The target was the molybdopterin synthase sulfur carrier subunit: MRILYFAWLRQRTGTGMEQVTLPEQVQTVGDLVEWLRTRSPGHARAFAELKTVRAAVNQTYVKLDHSVADGDEVAFFPPVTGG

The starting binder was a nanobody: DVQLVESGGGLVQPGGSLRLSCAASGFVFSIDEMGWFRQAPGKEREFIGSIFVAEGIAFYAVSEKGRFTISRDNSKNTLYLQMNSLRPEDTAVYYCAAAILDDGDYTSYWGQGTLVTVSS

This is the structural model for those sequences.
Amino acid sequence: MRILYFAWLRQRTGTGMEQVTLPEQVQTVGDLVEWLRTRSPGHARAFAELKTVRAAVNQTYVKLDHSVADGDEVAFFPPVTGG
Amino acid sequence: DVQLVESGGGLVQPGGSLRLSCAASGFVFSIDEMGWFRQAPGKEREFIGSIFVAEGIAFYAVSEKGRFTISRDNSKNTLYLQMNSLRPEDTAVYYCAAAILDDGDYTSYWGQGTLVTVSS
């Protein structure tokens, strides 16, 4: 899976992109967020307040209950409205 | 600090196409993300999609995928929305929004909107 970070999520995670292999327990975008929070203090800060984070799977906006797989590209960014 | 002016709205027949423009002026070099929204009478404002200026990558709401294309002309600081296969349900005021990234925070600006009417 390729993960893209934009705006202040890129600043807080310290990277614009990372490649990961999903743990078996990660089946949704919400599961992915919970797992990503544990990767570093920067990741924890980036995902601290989920209402300010939007997700896209393969360039389409999705909700946290959307399924994910290792072949997907997932992007995280703030809404253009800031919140 | 940032002014956004939408244009290109008007009356169009069902099945037709229309391209909206959003010209940004003022403090434009710090704009990180721009997006399109619409609001039909009596309905909540609906997100269409957005683009990240530096990366040039656009993201879309599920309902609009395939009919609408977001693009930007960097030299003109102008955001575009290309709308194809228009339906009466696309009748709305269309709004441009921009976000400036400053110290890990977003400040957002809005245009006044442009009316699109899809009718015979």

The site spanned a strand surface of the target (Leu4, Phe6, Ala56, Glu73, Ala75, Phe77), the loop from Gln59 to Tyr61, Ala7 and the helix after it, and the tail from Pro78 to Gly83. The nanobody's CDR2 covered the strands, CDR3 met the helix and tail, and framework residues touched both loop and tail. Numbering is sequential along each chain and follows no antibody scheme. All structures and outcomes here were computed rather than measured, and real binding may differ.

The first mutant, I57Y, changed a CDR2 isoleucine that rested on target Phe6. Predicted affinity was higher, and the mutant became the current lead. Tyr57 kept that contact and also reached target Leu4, Gln59 and Ala75, suggesting that a broad ring covered the strands better than a short, branched chain.

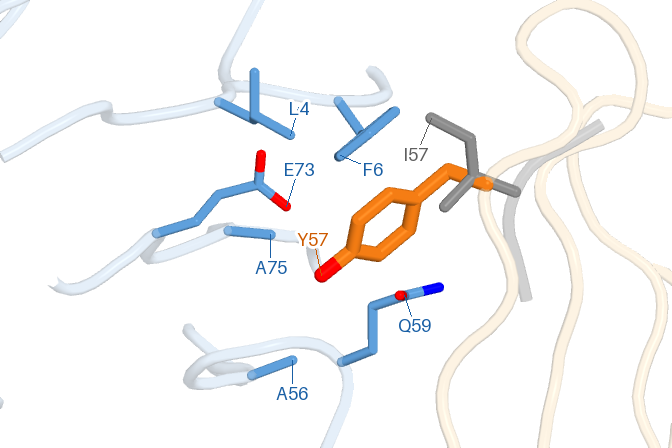
I57Y, with the old side chain in gray, the new in orange, and target residues including Leu4, Phe6, Gln59 and Ala75 in blue. Here and below, any dashes link polar atoms that lie close in one sampled model; the discussion ignores those that don't recur across predictions.

Y57D exchanged that ring on the target's strands for aspartate. Predicted binding was greatly reduced, and the nanobody could not be placed reliably. A small, charged group probably covered little of this mostly nonpolar patch and was costly to remove from water.

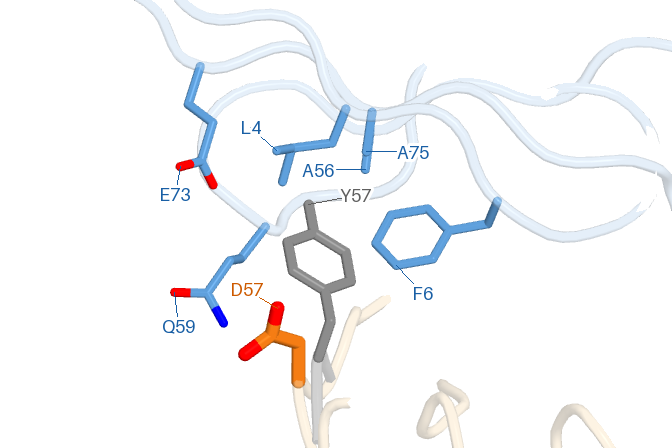
Y57D, laid onto the earlier design's pose, with target Leu4, Phe6, Glu73 and Ala75.

Y57R/A97D replaced the same tyrosine along with CDR3 Ala97, which grazed target Val80. This mutant underperformed badly in silico and yielded no trustworthy complex. Both changes brought charge near hydrophobic surface, and either could have been responsible.

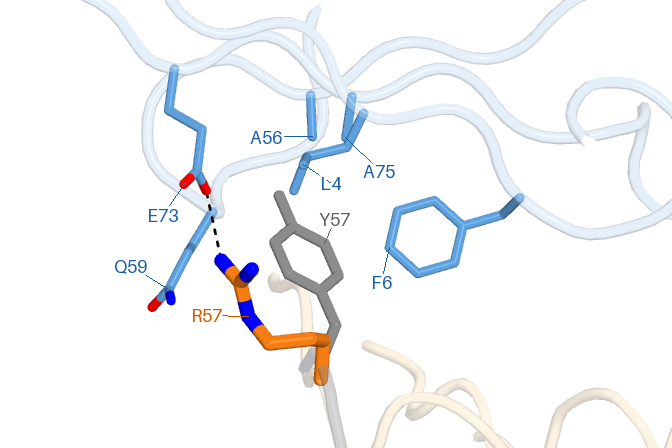
Y57R, with target Leu4, Phe6, Glu73 and Ala75.

A58T altered a CDR2 residue whose backbone was hydrogen-bonded to target Gln59. Predicted binding improved, and the change was kept. Thr58 preserved the backbone bond and added one from its side chain to the same glutamine, plausibly steadying CDR2 against the loop. Elsewhere, binder Trp110 gained a bond to the backbone of target Thr81.

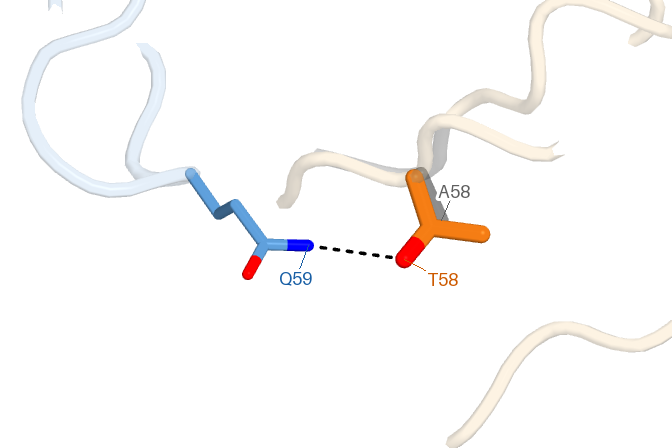
A58T, with target Gln59.

In CDR3, Y106W enlarged a ring that lay against target Ala7 and Pro78. The result was a poorer predicted binder than the current lead. Trp106 retained those contacts and added a hydrogen bond to the backbone of target Pro79, so the contacts did not explain the loss.

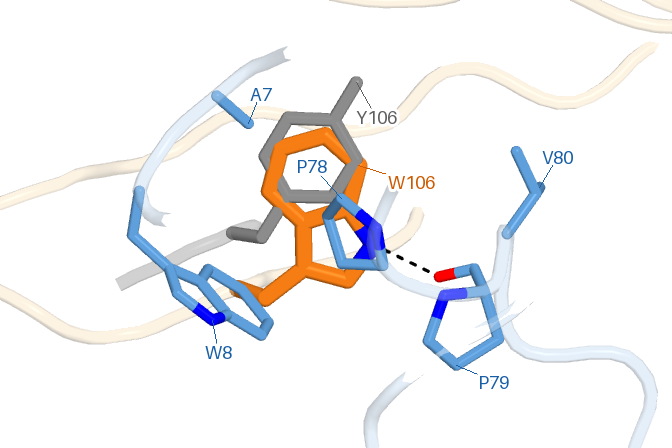
Y106W, with target Ala7, Trp8, Pro78 and Pro79.

Y57I restored the original residue where tyrosine touched target Leu4, Phe6, Gln59 and Ala75. Predicted affinity was much lower. Of these, isoleucine reached only Phe6, and binder Thr58 lost its hydrogen bonds to target Gln59. The ring may therefore have both covered the strands and positioned its neighbor.

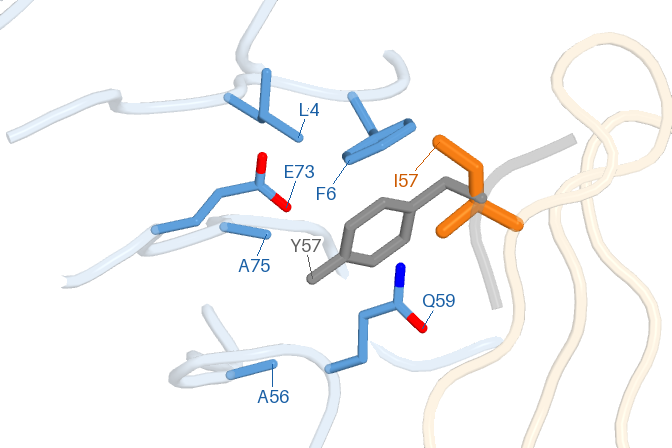
Y57I, with target Leu4, Phe6, Gln59 and Ala75.

T58Q/S108Y replaced two small hydroxyl residues: Thr58, bonded to target Gln59, and CDR3 Ser108, bonded to the backbone of target Thr81. The pair underperformed the current lead in silico. Gln58 kept only the backbone bond, while Tyr108 traded its hydrogen bond for contact with target Val80. Lost polar contacts were a likely cause, though the changes were not tested separately.

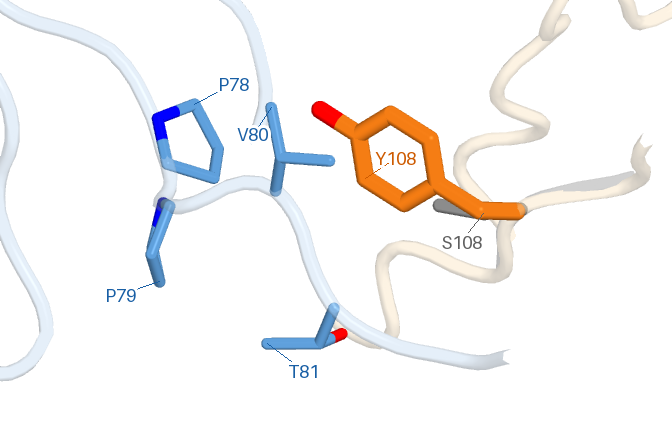
S108Y, with target Pro78 through Thr81.

F59N/L101S/S108Q changed three parts of the interface. CDR2 Phe59 sat against target Ala56, Gln59, Tyr61 and Phe77; CDR3 Leu101 touched target Ala7, Trp8 and Gln11; and Ser108 bonded to the tail. Predicted binding was sharply reduced. Asn59 lost target Ala56 and Tyr61, and Ser101 gave up some packing while bonding to the backbone of target Trp8. Gln108 formed hydrogen bonds along the tail, but these apparently could not offset the lost hydrophobic contact.

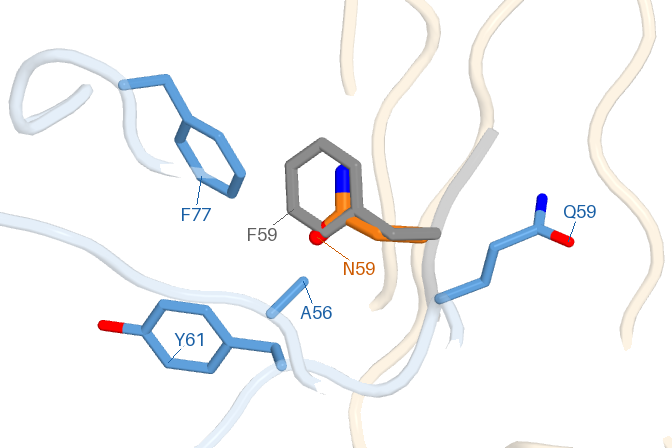
F59N, with target Ala56, Gln59, Tyr61 and Phe77.

D32L/F52N/F59R altered CDR1 Asp32, in marginal contact with target Ala7, and CDR2 Phe52, which lay on target Phe6 and Phe77, together with Phe59. It was a far poorer predicted binder, with no dependable binding geometry. Removing two rings from an aromatic cluster seemed the likeliest reason, although no single change could be blamed.

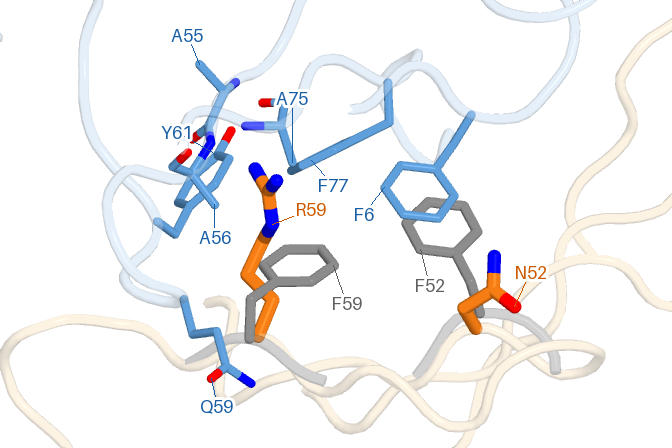
F59R and F52N, laid onto the earlier design's pose, with target Phe6, Tyr61 and Phe77.

E55D/G104A shortened CDR2 Glu55, which leaned on target Phe6, and added a methyl group to CDR3 Gly104, at the fringe of target Trp8, Gln11 and Arg12. Predicted affinity was far lower, and the complex could not be modelled with confidence. Aspartate may have lacked reach, or alanine may have disfavored a loop shape open to glycine.

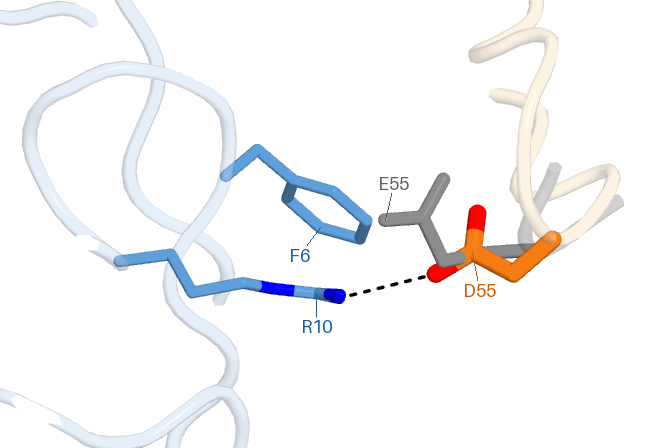
E55D, with target Phe6 and Arg10.

E33R/L101D reversed the charge of CDR1 Glu33, which brushed target Val80, and put an acid in place of the leucine on target Ala7, Trp8 and Gln11. The mutant outperformed the current lead in silico, and both changes were carried forward. Arg33 packed against target Val80 and hydrogen-bonded to the backbone of Pro78, while Asp101 made no persistent contact. Arginine's long reach and hydrogen-bond donors plausibly suited the tail, though this pair did not isolate its effect.

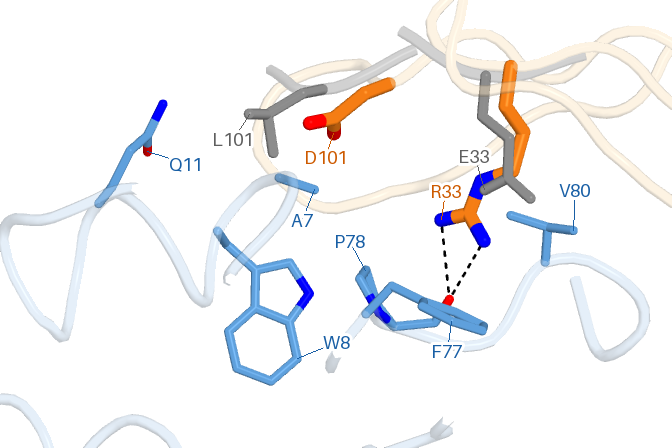
E33R and L101D, with target Ala7, Trp8, Gln11, Pro78 and Val80.

G104D changed a glycine that by then had no lasting contact with the target. Predicted binding was essentially unchanged, and the current lead kept glycine. Aspartate also stayed clear of the target, which probably explained the tolerance. Glycine was thus not indispensable here, at least in this background.

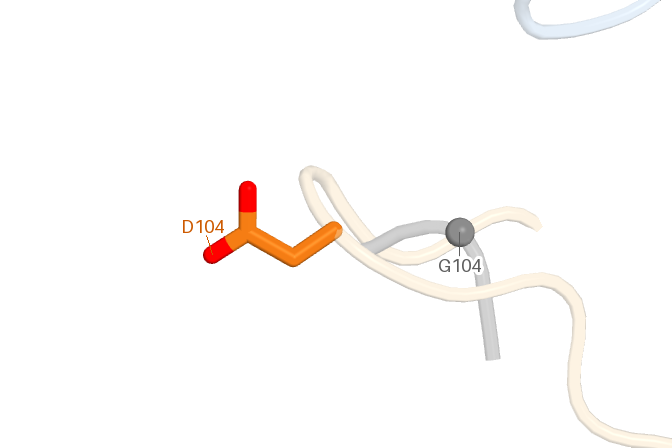
G104D, with no target residue near enough to be drawn.

R33F/E55V put hydrophobic residues in place of Arg33, bonded to the tail, and Glu55, which touched target Phe6 and formed a salt bridge with target Arg10. Predicted affinity was lower. Phe33 and Val55 still met target Val80 and Phe6, respectively, but the bond to Pro78 and the salt bridge were gone. Packing alone seemed an inadequate substitute.

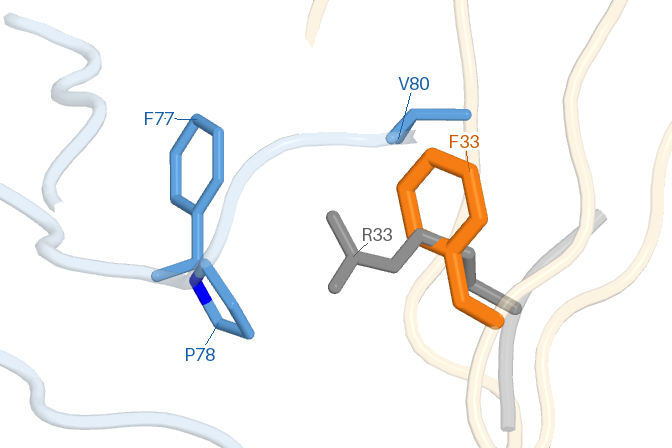
R33F, with target Phe77, Pro78 and Val80.

V28T/Y57W/A99S involved CDR1 Val28, which had no stable target contact, Tyr57 on the strands, and CDR3 Ala99, which touched target Val80. This was a better predicted binder and became the current lead. Trp57 kept the tyrosine's contacts and added a hydrogen bond to target Glu73, while Thr28 remained out of contact and Ser99 only skimmed Val80. Binder Asp101 now engaged target Trp8, although Thr58 lost its side-chain bond. The indole, a broad ring with its own donor, was a plausible but unproven source of the gain.

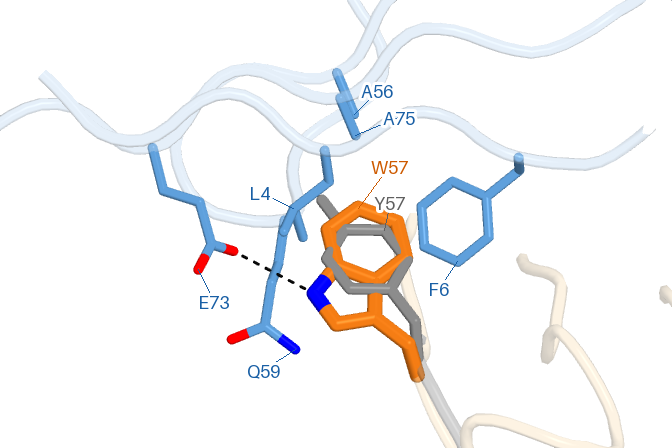
Y57W, with target Leu4, Phe6, Gln59, Glu73 and Ala75.

R33K kept the positive charge of the residue bonded to the backbone of target Pro78. Predicted binding was greatly reduced. Lys33 lacked that bond and made only glancing contact with target Pro79 and Val80, while binder Tyr106 lost target Ala7 and Trp8. The position appeared to need the reach and geometry of the guanidinium group, beyond its charge.

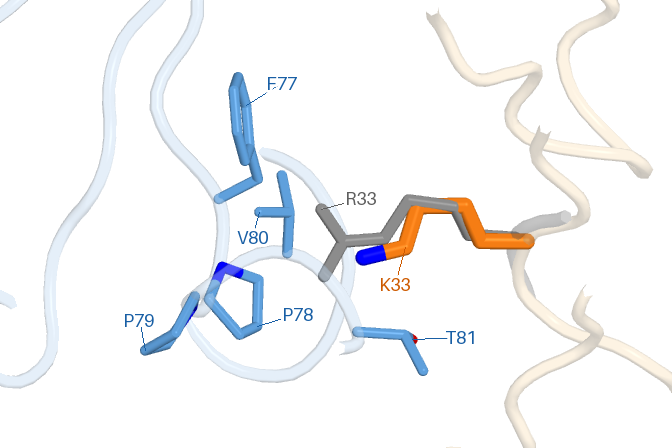
R33K, with target Phe77 through Thr81.

W57T/F59W/S99L shrank the tryptophan on the strands, enlarged the phenylalanine against target Tyr61 and Phe77, and added bulk at the serine near target Val80. The mutant underperformed severely in silico, and no reliable complex emerged. Losing the ring at binder position 57 fitted earlier results, though crowding at the other positions may have contributed.

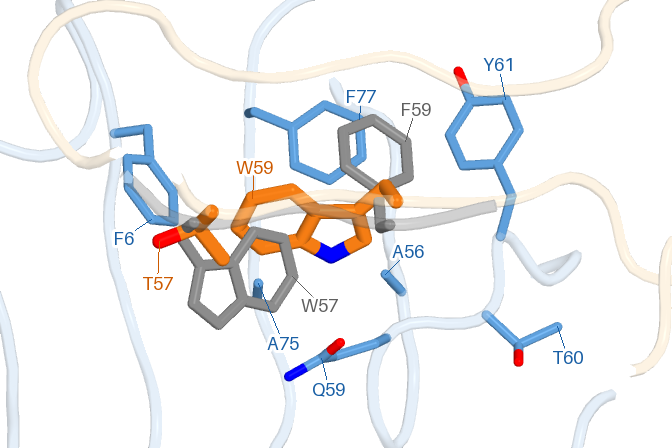
F59W and W57T, with target Phe6, Gln59, Tyr61 and Phe77.

The best design overall was V28T/E33R/I57W/A58T/A99S/L101D, a far better predicted binder than the start, with a confidently modelled interface.

Its sequence was: DVQLVESGGGLVQPGGSLRLSCAASGFTFSIDRMGWFRQAPGKEREFIGSIFVAEGWTFYAVSEKGRFTISRDNSKNTLYLQMNSLRPEDTAVYYCAASIDDDGDYTSYWGQGTLVTVSS

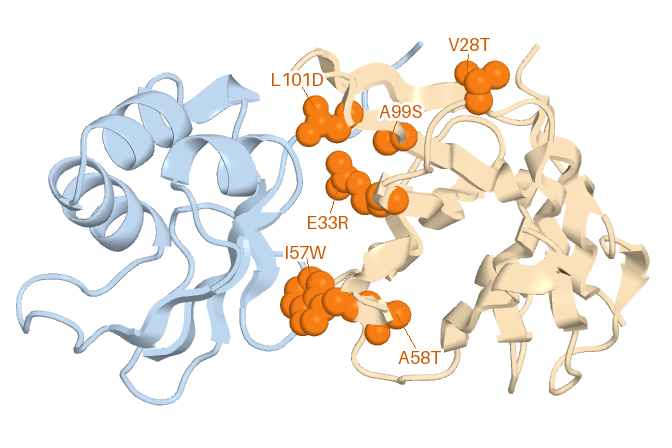
The whole final complex, with the target in pale blue, the binder in pale orange and side chains that differ from the start as orange spheres.

Against this target, the predictions favored an aromatic CDR2 face over the strands, made of Phe52, Phe59 and a large ring at position 57, either tyrosine or a tryptophan able to bond to target Glu73. Polar contacts bordered it: binder Glu55 paired with target Arg10, and Thr58 and the backbone of Tyr60 bonded to the target's Gln59 loop. Along the tail, they favored arginine at binder position 33, tyrosine at 106 and, less certainly, serine at 108, supported by framework Phe37 and Trp110. Binder positions 101 and 104 could accommodate aspartate.

The predictions disfavored nonaromatic residues at binder position 57, lysine at 33 and tryptophan at 106, as well as combinations that replaced Phe52, Glu55 or Phe59. Added hydrogen bonds accompanied improvement only where the aromatic face stayed intact.